# Nanobody replacements against a bacterial 2Fe-2S ferredoxin-type domain-containing protein

Target sequence: MLILKQFNLENIKITFKVDGIETSVVGEKDKTVLDSAIDNDIDAPYSCRGGACATCIGKIKNGKVELEQNYILTDSELEDGLILTCQAYPKSENIYIDIDDV

Starting nanobody, numbered sequentially along the chain: QLQLVESGGGLVQPGGSLRLSCEASGFISDRYVDYWYRQAPGKQRELVAFITSSGIIKYADSVKGRFTISRDNAKNTVYLQMNSLRPEDTAIYYCAKLQILGNVLEIYWGKGTPVTVSS

Modelled complex:
């Protein structure tokens, strides 16, 4: 089975669940998950945008992300799938972030 | 890069038992969480149980005492033993694996295996 899709990050779709509503937006490989939400008027929480507070937490439920930094999430929180959306960059074509289930 | 395949679903009478299997093939990181989720028609997908790479286990309250999650690392297979099945356990059951490698998190899903509990 040939898996070549994960090298083409020009077709990124990020789905956010906020207040029970799912909204999908176009993501970009060099833009954080949070910035994609903000740029598309999705009401995702944030404060510092630098990974130093817990305000931008979401839960990954599909796809792949890379965190630039994680100063505050514990090992067990990461194992729950929690991420800092302000530090997370898309690494797959389809990503689902649940803001409600944090 | 990682594939998950569920098996073991089917039709069973109330009070019966089923054992679901989830076989992983491909790269498996040192740090991961194996999940069983289920989704009944018209409902949200819900967590049933998980087991971490370090052996921590948790169950949803609705299945505690009836379901048992286990893992055979030699076979890269996760099991869900489902006993005392009830009609409300009817759902498509999905396995999932969250892999953590450095700063990278990725979650993988199986295709699902249907379970029907009905007389």

All structures and outcomes here are computed predictions, and nothing has been measured in the lab.

## L to Y at position 98, I to A at position 107

In the nanobody's CDR3, L98 rests on target E79, while I107 touches target K61 and N62 and pairs its backbone with G63. This variant underperforms the starting design badly in silico. No reliable pose emerges, so neither replacement can be singled out.

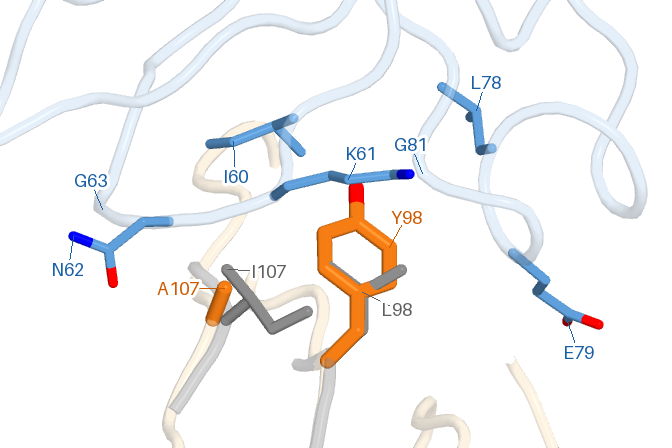
Y98 and A107 overlaid on the earlier pose near target K61 and E79, with old side chains gray, new ones orange and target residues blue. Dashes in these pictures mark polar contacts in a single prediction; the text follows the consensus of the predictions, so the two can differ.

## K to R at position 58, L to F at position 105

K58 in CDR2 has no stable contact; L105 in CDR3 pairs backbones with target V65 and lies against L67 and I83. The variant greatly underperforms the current lead, still the starting design. Its placement is uncertain, leaving no contacts to explain why.

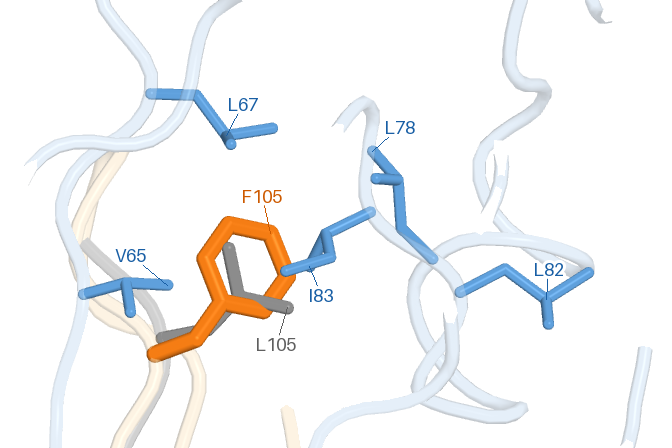
L to F at position 105, near target V65, L67 and I83.

## Q to N at position 99, N to D at position 103

Within CDR3, Q99 makes no lasting contact, whereas N103 touches target L67 and hydrogen-bonds to its backbone. In silico, the pair underperforms by a wide margin. The pose is unresolved, though an acid might be repelled by nearby target E66 and E68.

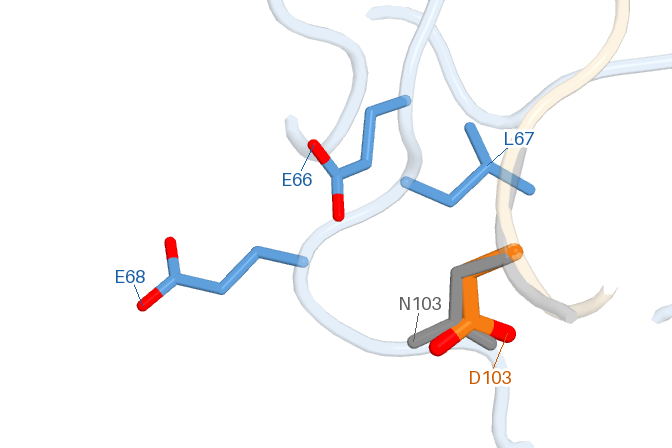
N to D at position 103, beside target E66, L67 and E68.

## N to V at position 103, V to L at position 104

These aliphatic replacements alter N103, bonded to target L67, and V104, which leans on target K64 and E66. The variant underperforms severely and has no dependable pose. Losing the asparagine's hydrogen-bonding amide may contribute.

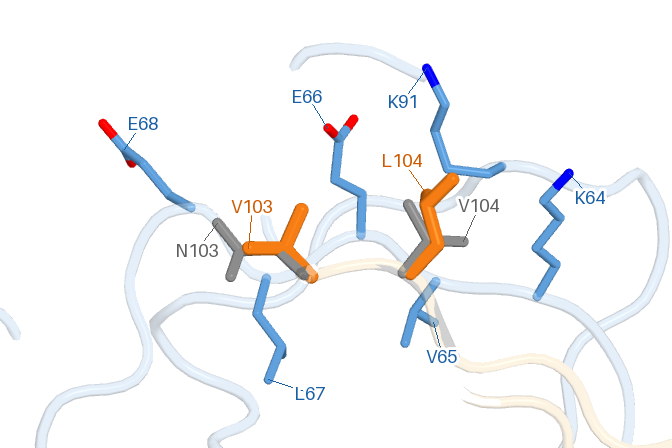
V103 and L104 replacements near target K64, E66 and L67.

## Y to D at position 35, T to G at position 52, L to F at position 105

Y35 in CDR1 hydrogen-bonds to the backbone of target E79, which T52 in CDR2 only grazes. L105 sits against target L67 and I83. Together the replacements underperform heavily in silico.

F105 keeps the leucine's contacts and adds target N70 and L78, G52 still grazes E79, and D35 loses contact. The missing tyrosine bond could matter, but both variants carrying F105 fare poorly, so the ring is also suspect.

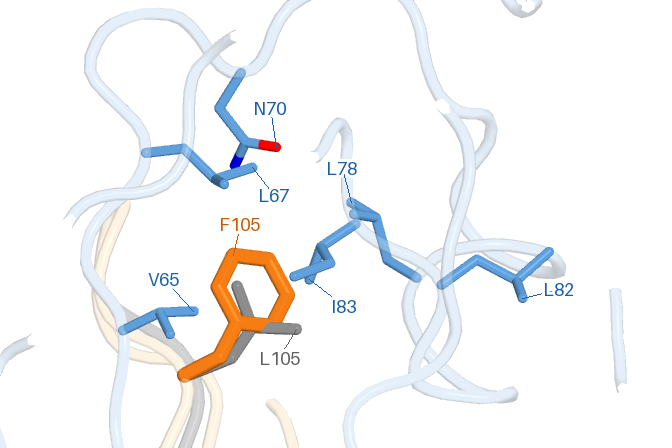
L to F at position 105, among target L67, N70, L78 and I83.

## V to T at position 33, K to R at position 58

V33 in CDR1 touches target E79, and K58 has no regular partner. This variant outperforms the starting design in silico and becomes the current lead, carrying both replacements forward.

T33 hydrogen-bonds to the backbone of target E79, while R58 stays unengaged. Adding a hydroxyl with little change in size plausibly helps, although the two replacements are not separated.

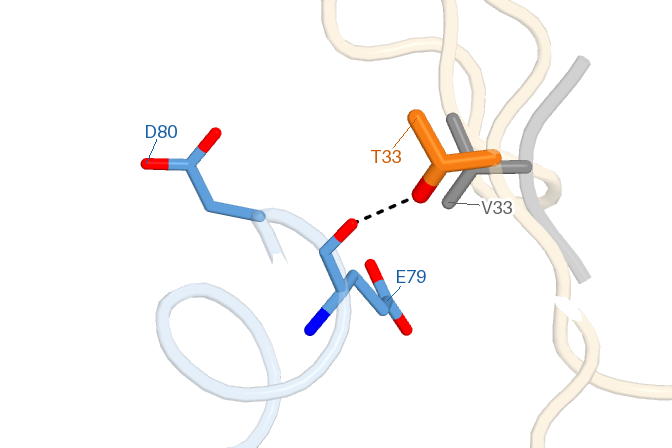
V to T at position 33, beside target E79 and D80.

## I to F at position 107

In the current lead, I107 contacts target I60, K61 and N62 and shares a backbone hydrogen bond with G63. Phenylalanine outperforms it in silico and is kept.

F107 preserves those contacts, and framework W109 now also touches target N62. The broad ring probably covers this stretch of strand more fully without disturbing the backbone pairing.

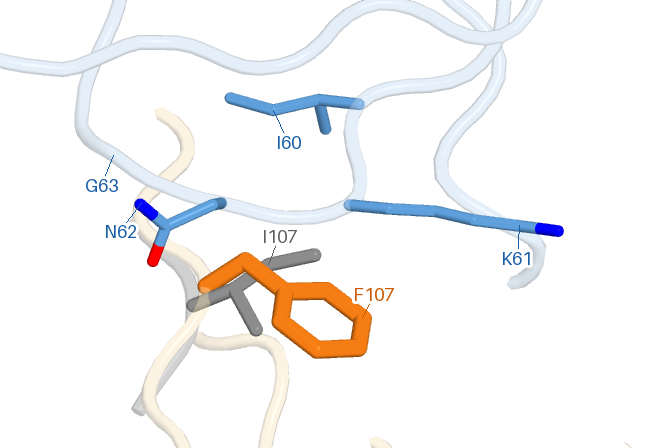
I to F at position 107, against target I60 through G63.

## L to Y at position 98, V to N at position 104, L to D at position 105

L98 meets target E79, V104 meets K64 and E66, and L105 meets L67 and I83. The more polar variant underperforms the current lead drastically, with no trustworthy pose. Burying an aspartate against nonpolar side chains is one possible cost.

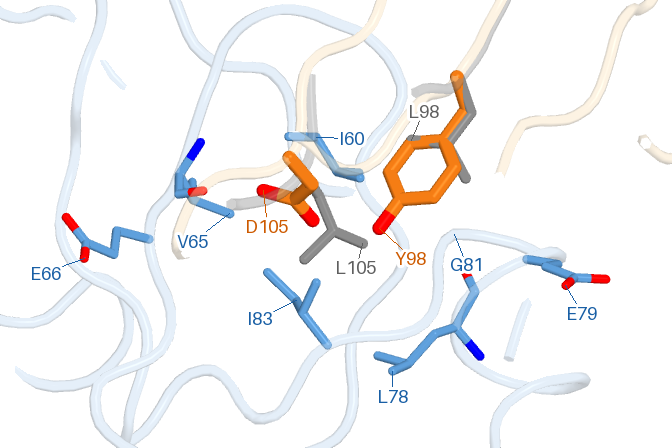
Y98 and D105 overlaid on the earlier pose near target V65, E79 and I83.

## F to E at position 107

An acid replaces the ring lying on target I60, K61 and N62. In silico, this alone underperforms sharply. The complex cannot be placed with confidence; presumably any attraction to target K61 fails to repay the lost nonpolar packing.

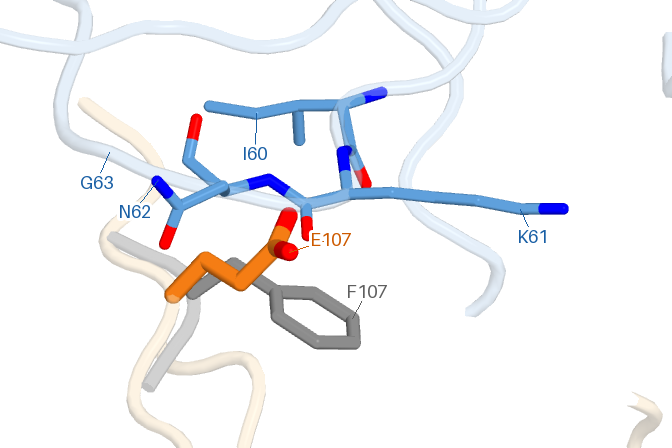
E107 overlaid on the earlier pose near target I60 through G63.

## F to N at position 107

The same ring, covering target I60 to N62, gives way to a small neutral amide. The variant underperforms by a large margin.

N107 keeps the backbone pairing and adds a hydrogen bond to target G63, but loses I60, and nanobody W109 loses target N62. Packing seems worth more here than an extra polar bond.

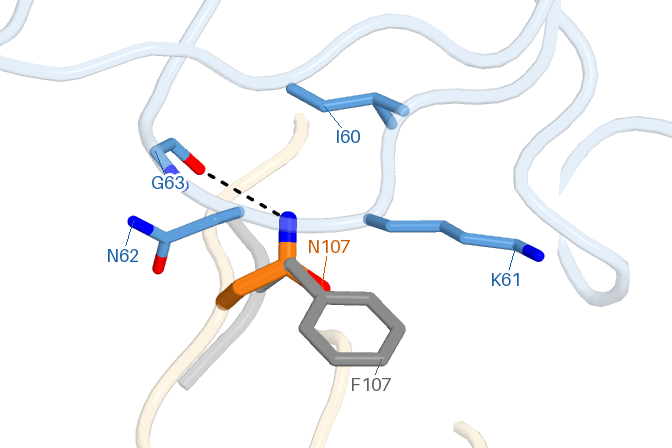
F to N at position 107, beside target I60 through G63.

## L to F at position 98

L98, resting on target E79, becomes aromatic. The result strongly underperforms the current lead in silico.

F98 touches target I60, L78 and G81 instead, and L105 gains packing with target V65. However, R31 in CDR1 loses its packing and hydrogen bond to the backbone of target D75. The ring may be shifting CDR1 away from the helix.

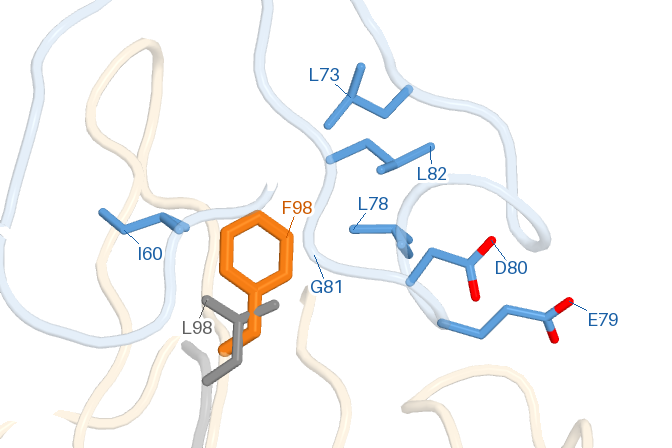
L to F at position 98, near target I60, L78, E79 and G81.

## T to V at position 33, N to D at position 103, L to Y at position 105

T33 and N103 bond to the target backbone at E79 and L67 respectively, and L105 contacts target L67 and I83. This combination underperforms markedly.

V33 touches target E79 and Y105 adds L78. D103 retains backbone pairing but sits near the like charge of target E66. Nanobody R31 loses some contacts with target D75 and its E79 salt bridge. Repulsion and a displaced CDR1 could both contribute.

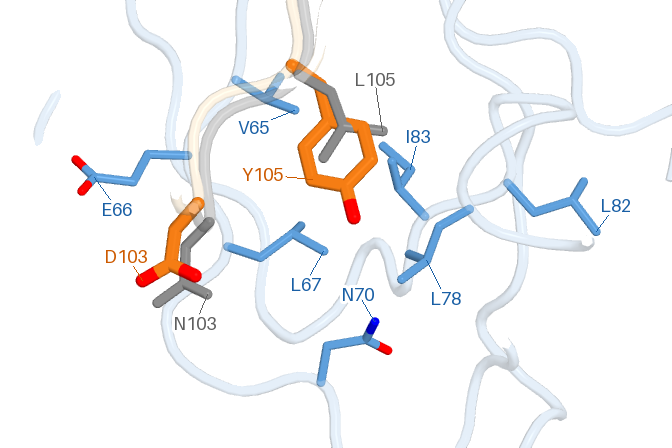
Y105 and D103 replacements near target E66, L67, L78 and I83.

## R to Y at position 31, I to S at position 100, F to L at position 107

R31 forms salt bridges with target D75 and E79, I100 in CDR3 touches L78 and E79, and F107 covers I60 to N62. In silico, the variant underperforms severely. No clear pose forms, perhaps because charge pairing and nonpolar bulk are lost together.

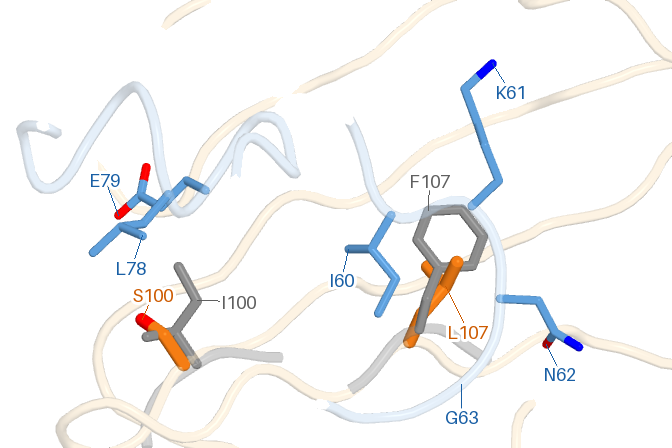
L107 and S100 replacements near target I60, K61, L78 and E79.

## F to R at position 50, L to M at position 98, F to N at position 107

F50 in CDR2 has no consistent contact, L98 touches target E79, and F107 covers target I60 to N62. The variant underperforms greatly.

Among several new contacts, R50 forms a salt bridge with target D80 and M98 adds I60 and G81. Yet N107 loses target I60, V104 loses K64, and R31 loosens on D75. The gains apparently cannot offset N107, which is costly even alone.

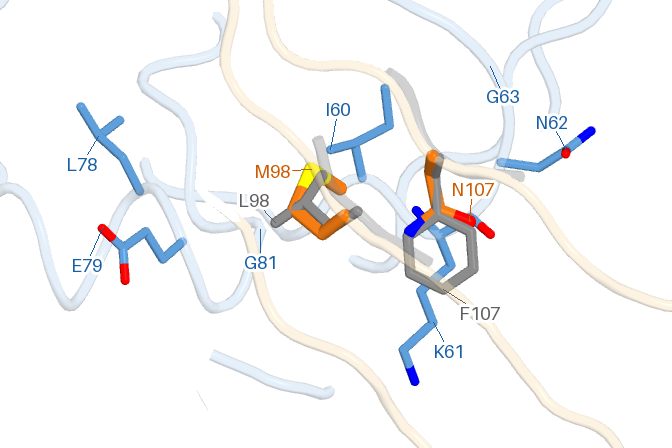
N107 and M98 replacements near target I60, E79 and G81.

## I to T at position 100, F to A at position 107

Smaller residues replace I100, on target L78 and E79, and F107, on target I60 to N62. They underperform the current lead by far.

T100 loses target E79, A107 loses I60, and R31 loses its bond to the D75 backbone. Nanobody L98 and L105 gain contacts, but these probably do not make up for the missing bulk.

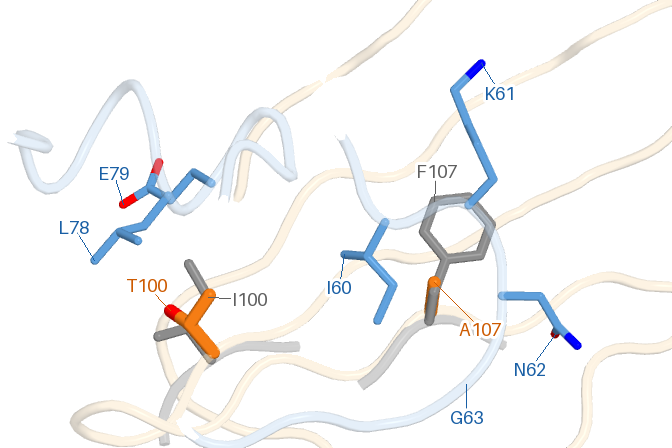
A107 and T100 replacements near target I60, L78 and E79.

## S to Y at position 29, T to V at position 33, Y to R at position 108

S29 in CDR1 and Y108 in CDR3 lack stable contacts, while T33 bonds to the backbone of target E79. In silico, this variant outperforms the current lead and takes its place.

V33 again rests on target E79, Y29 brushes K64, and R108 skims N62, G63, K64 and S92. Nanobody L105 gains target L78, while nanobody E106 loses its salt bridge with K64. These contacts do not clearly explain the gain, but the T33 bond appears dispensable here.

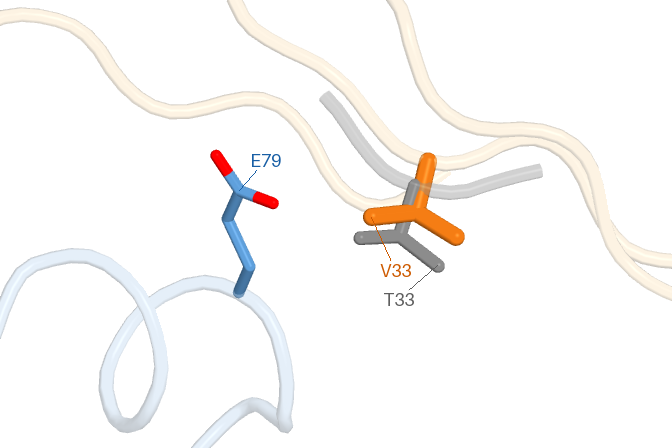
T to V at position 33, beside target E79.

## R to D at position 31, N to F at position 103, F to D at position 107

R31 pairs with target D75 and E79, N103 bonds to L67, and F107 now touches K61 and N62. The variant underperforms heavily and finds no convincing pose. Reversing the charge opposite an acidic helix is one likely cause, and losing the ring at 107 another.

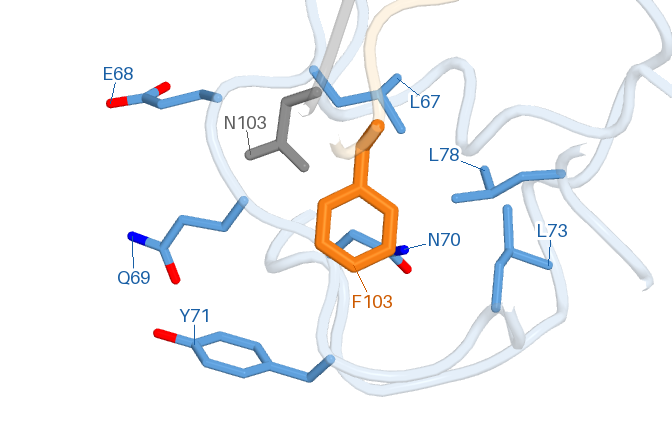
N to F at position 103, near target L67, N70 and Y71.

## Y to W at position 29, R to Y at position 31

Y29 lightly touches target K64, and R31 bridges target D75 and E79. This pair underperforms steeply in silico.

W29 settles against target K64, Y31 touches and hydrogen-bonds to E79, and nanobody Y35 gains a bond to the E79 backbone. These neutral contacts seem a poor exchange for the arginine's salt bridges, though neither replacement is tested alone.

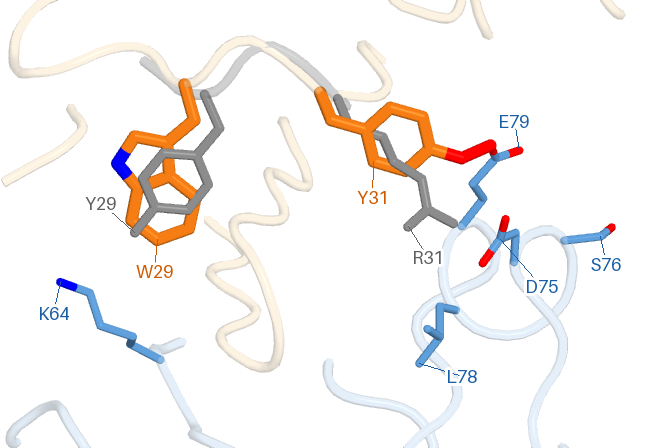
Y31 and W29 replacements near target K64, D75 and E79.

## The final design

The best design overall is: QLQLVESGGGLVQPGGSLRLSCEASGFIYDRYVDYWYRQAPGKQRELVAFITSSGIIRYADSVKGRFTISRDNAKNTVYLQMNSLRPEDTAIYYCAKLQILGNVLEFRWGKGTPVTVSS

It carries S to Y at position 29, K to R at position 58, I to F at position 107 and Y to R at position 108, with valine restored at 33. It far outperforms the starting design in silico, and its interface is confidently predicted.

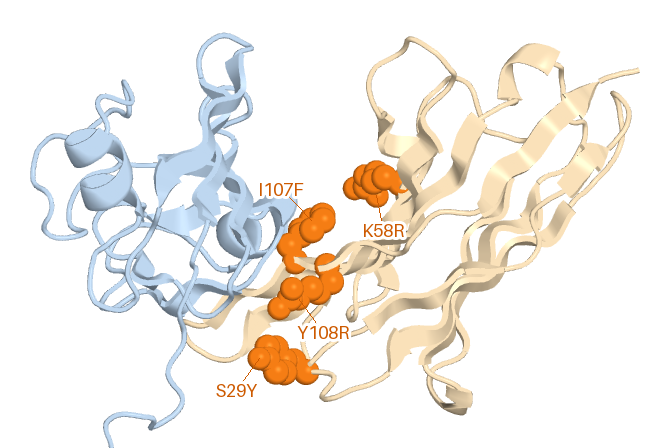
The final complex, with the target pale blue, the nanobody pale orange and side chains that differ from the start as orange spheres.

## What this target wants from a binder

The predictions favor a CDR3 running alongside the target's strand, with the backbones of N103, L105 and F107 bonded to target L67, V65 and G63. Phenylalanine at 107 is the only improvement isolated by a single replacement. Asparagine at 103 and leucine at 105 persist, although alternatives appear only in combinations. Framework Y37 and W109 add hydrogen bonds to target K61.

At the acidic helix, the predictions favor a positive R31 facing target D75 and E79, with aliphatic L98 and I100 against E79 and a small valine or threonine at 33.

They disfavor small, polar or acidic residues at 107 and aromatic bulk at 98. With less certainty, they also disfavor rings at 105, acids at 103 or 105, and a smaller residue at 100. Added contacts repeatedly fail to improve predicted binding when R31 loses part of its hold on target D75.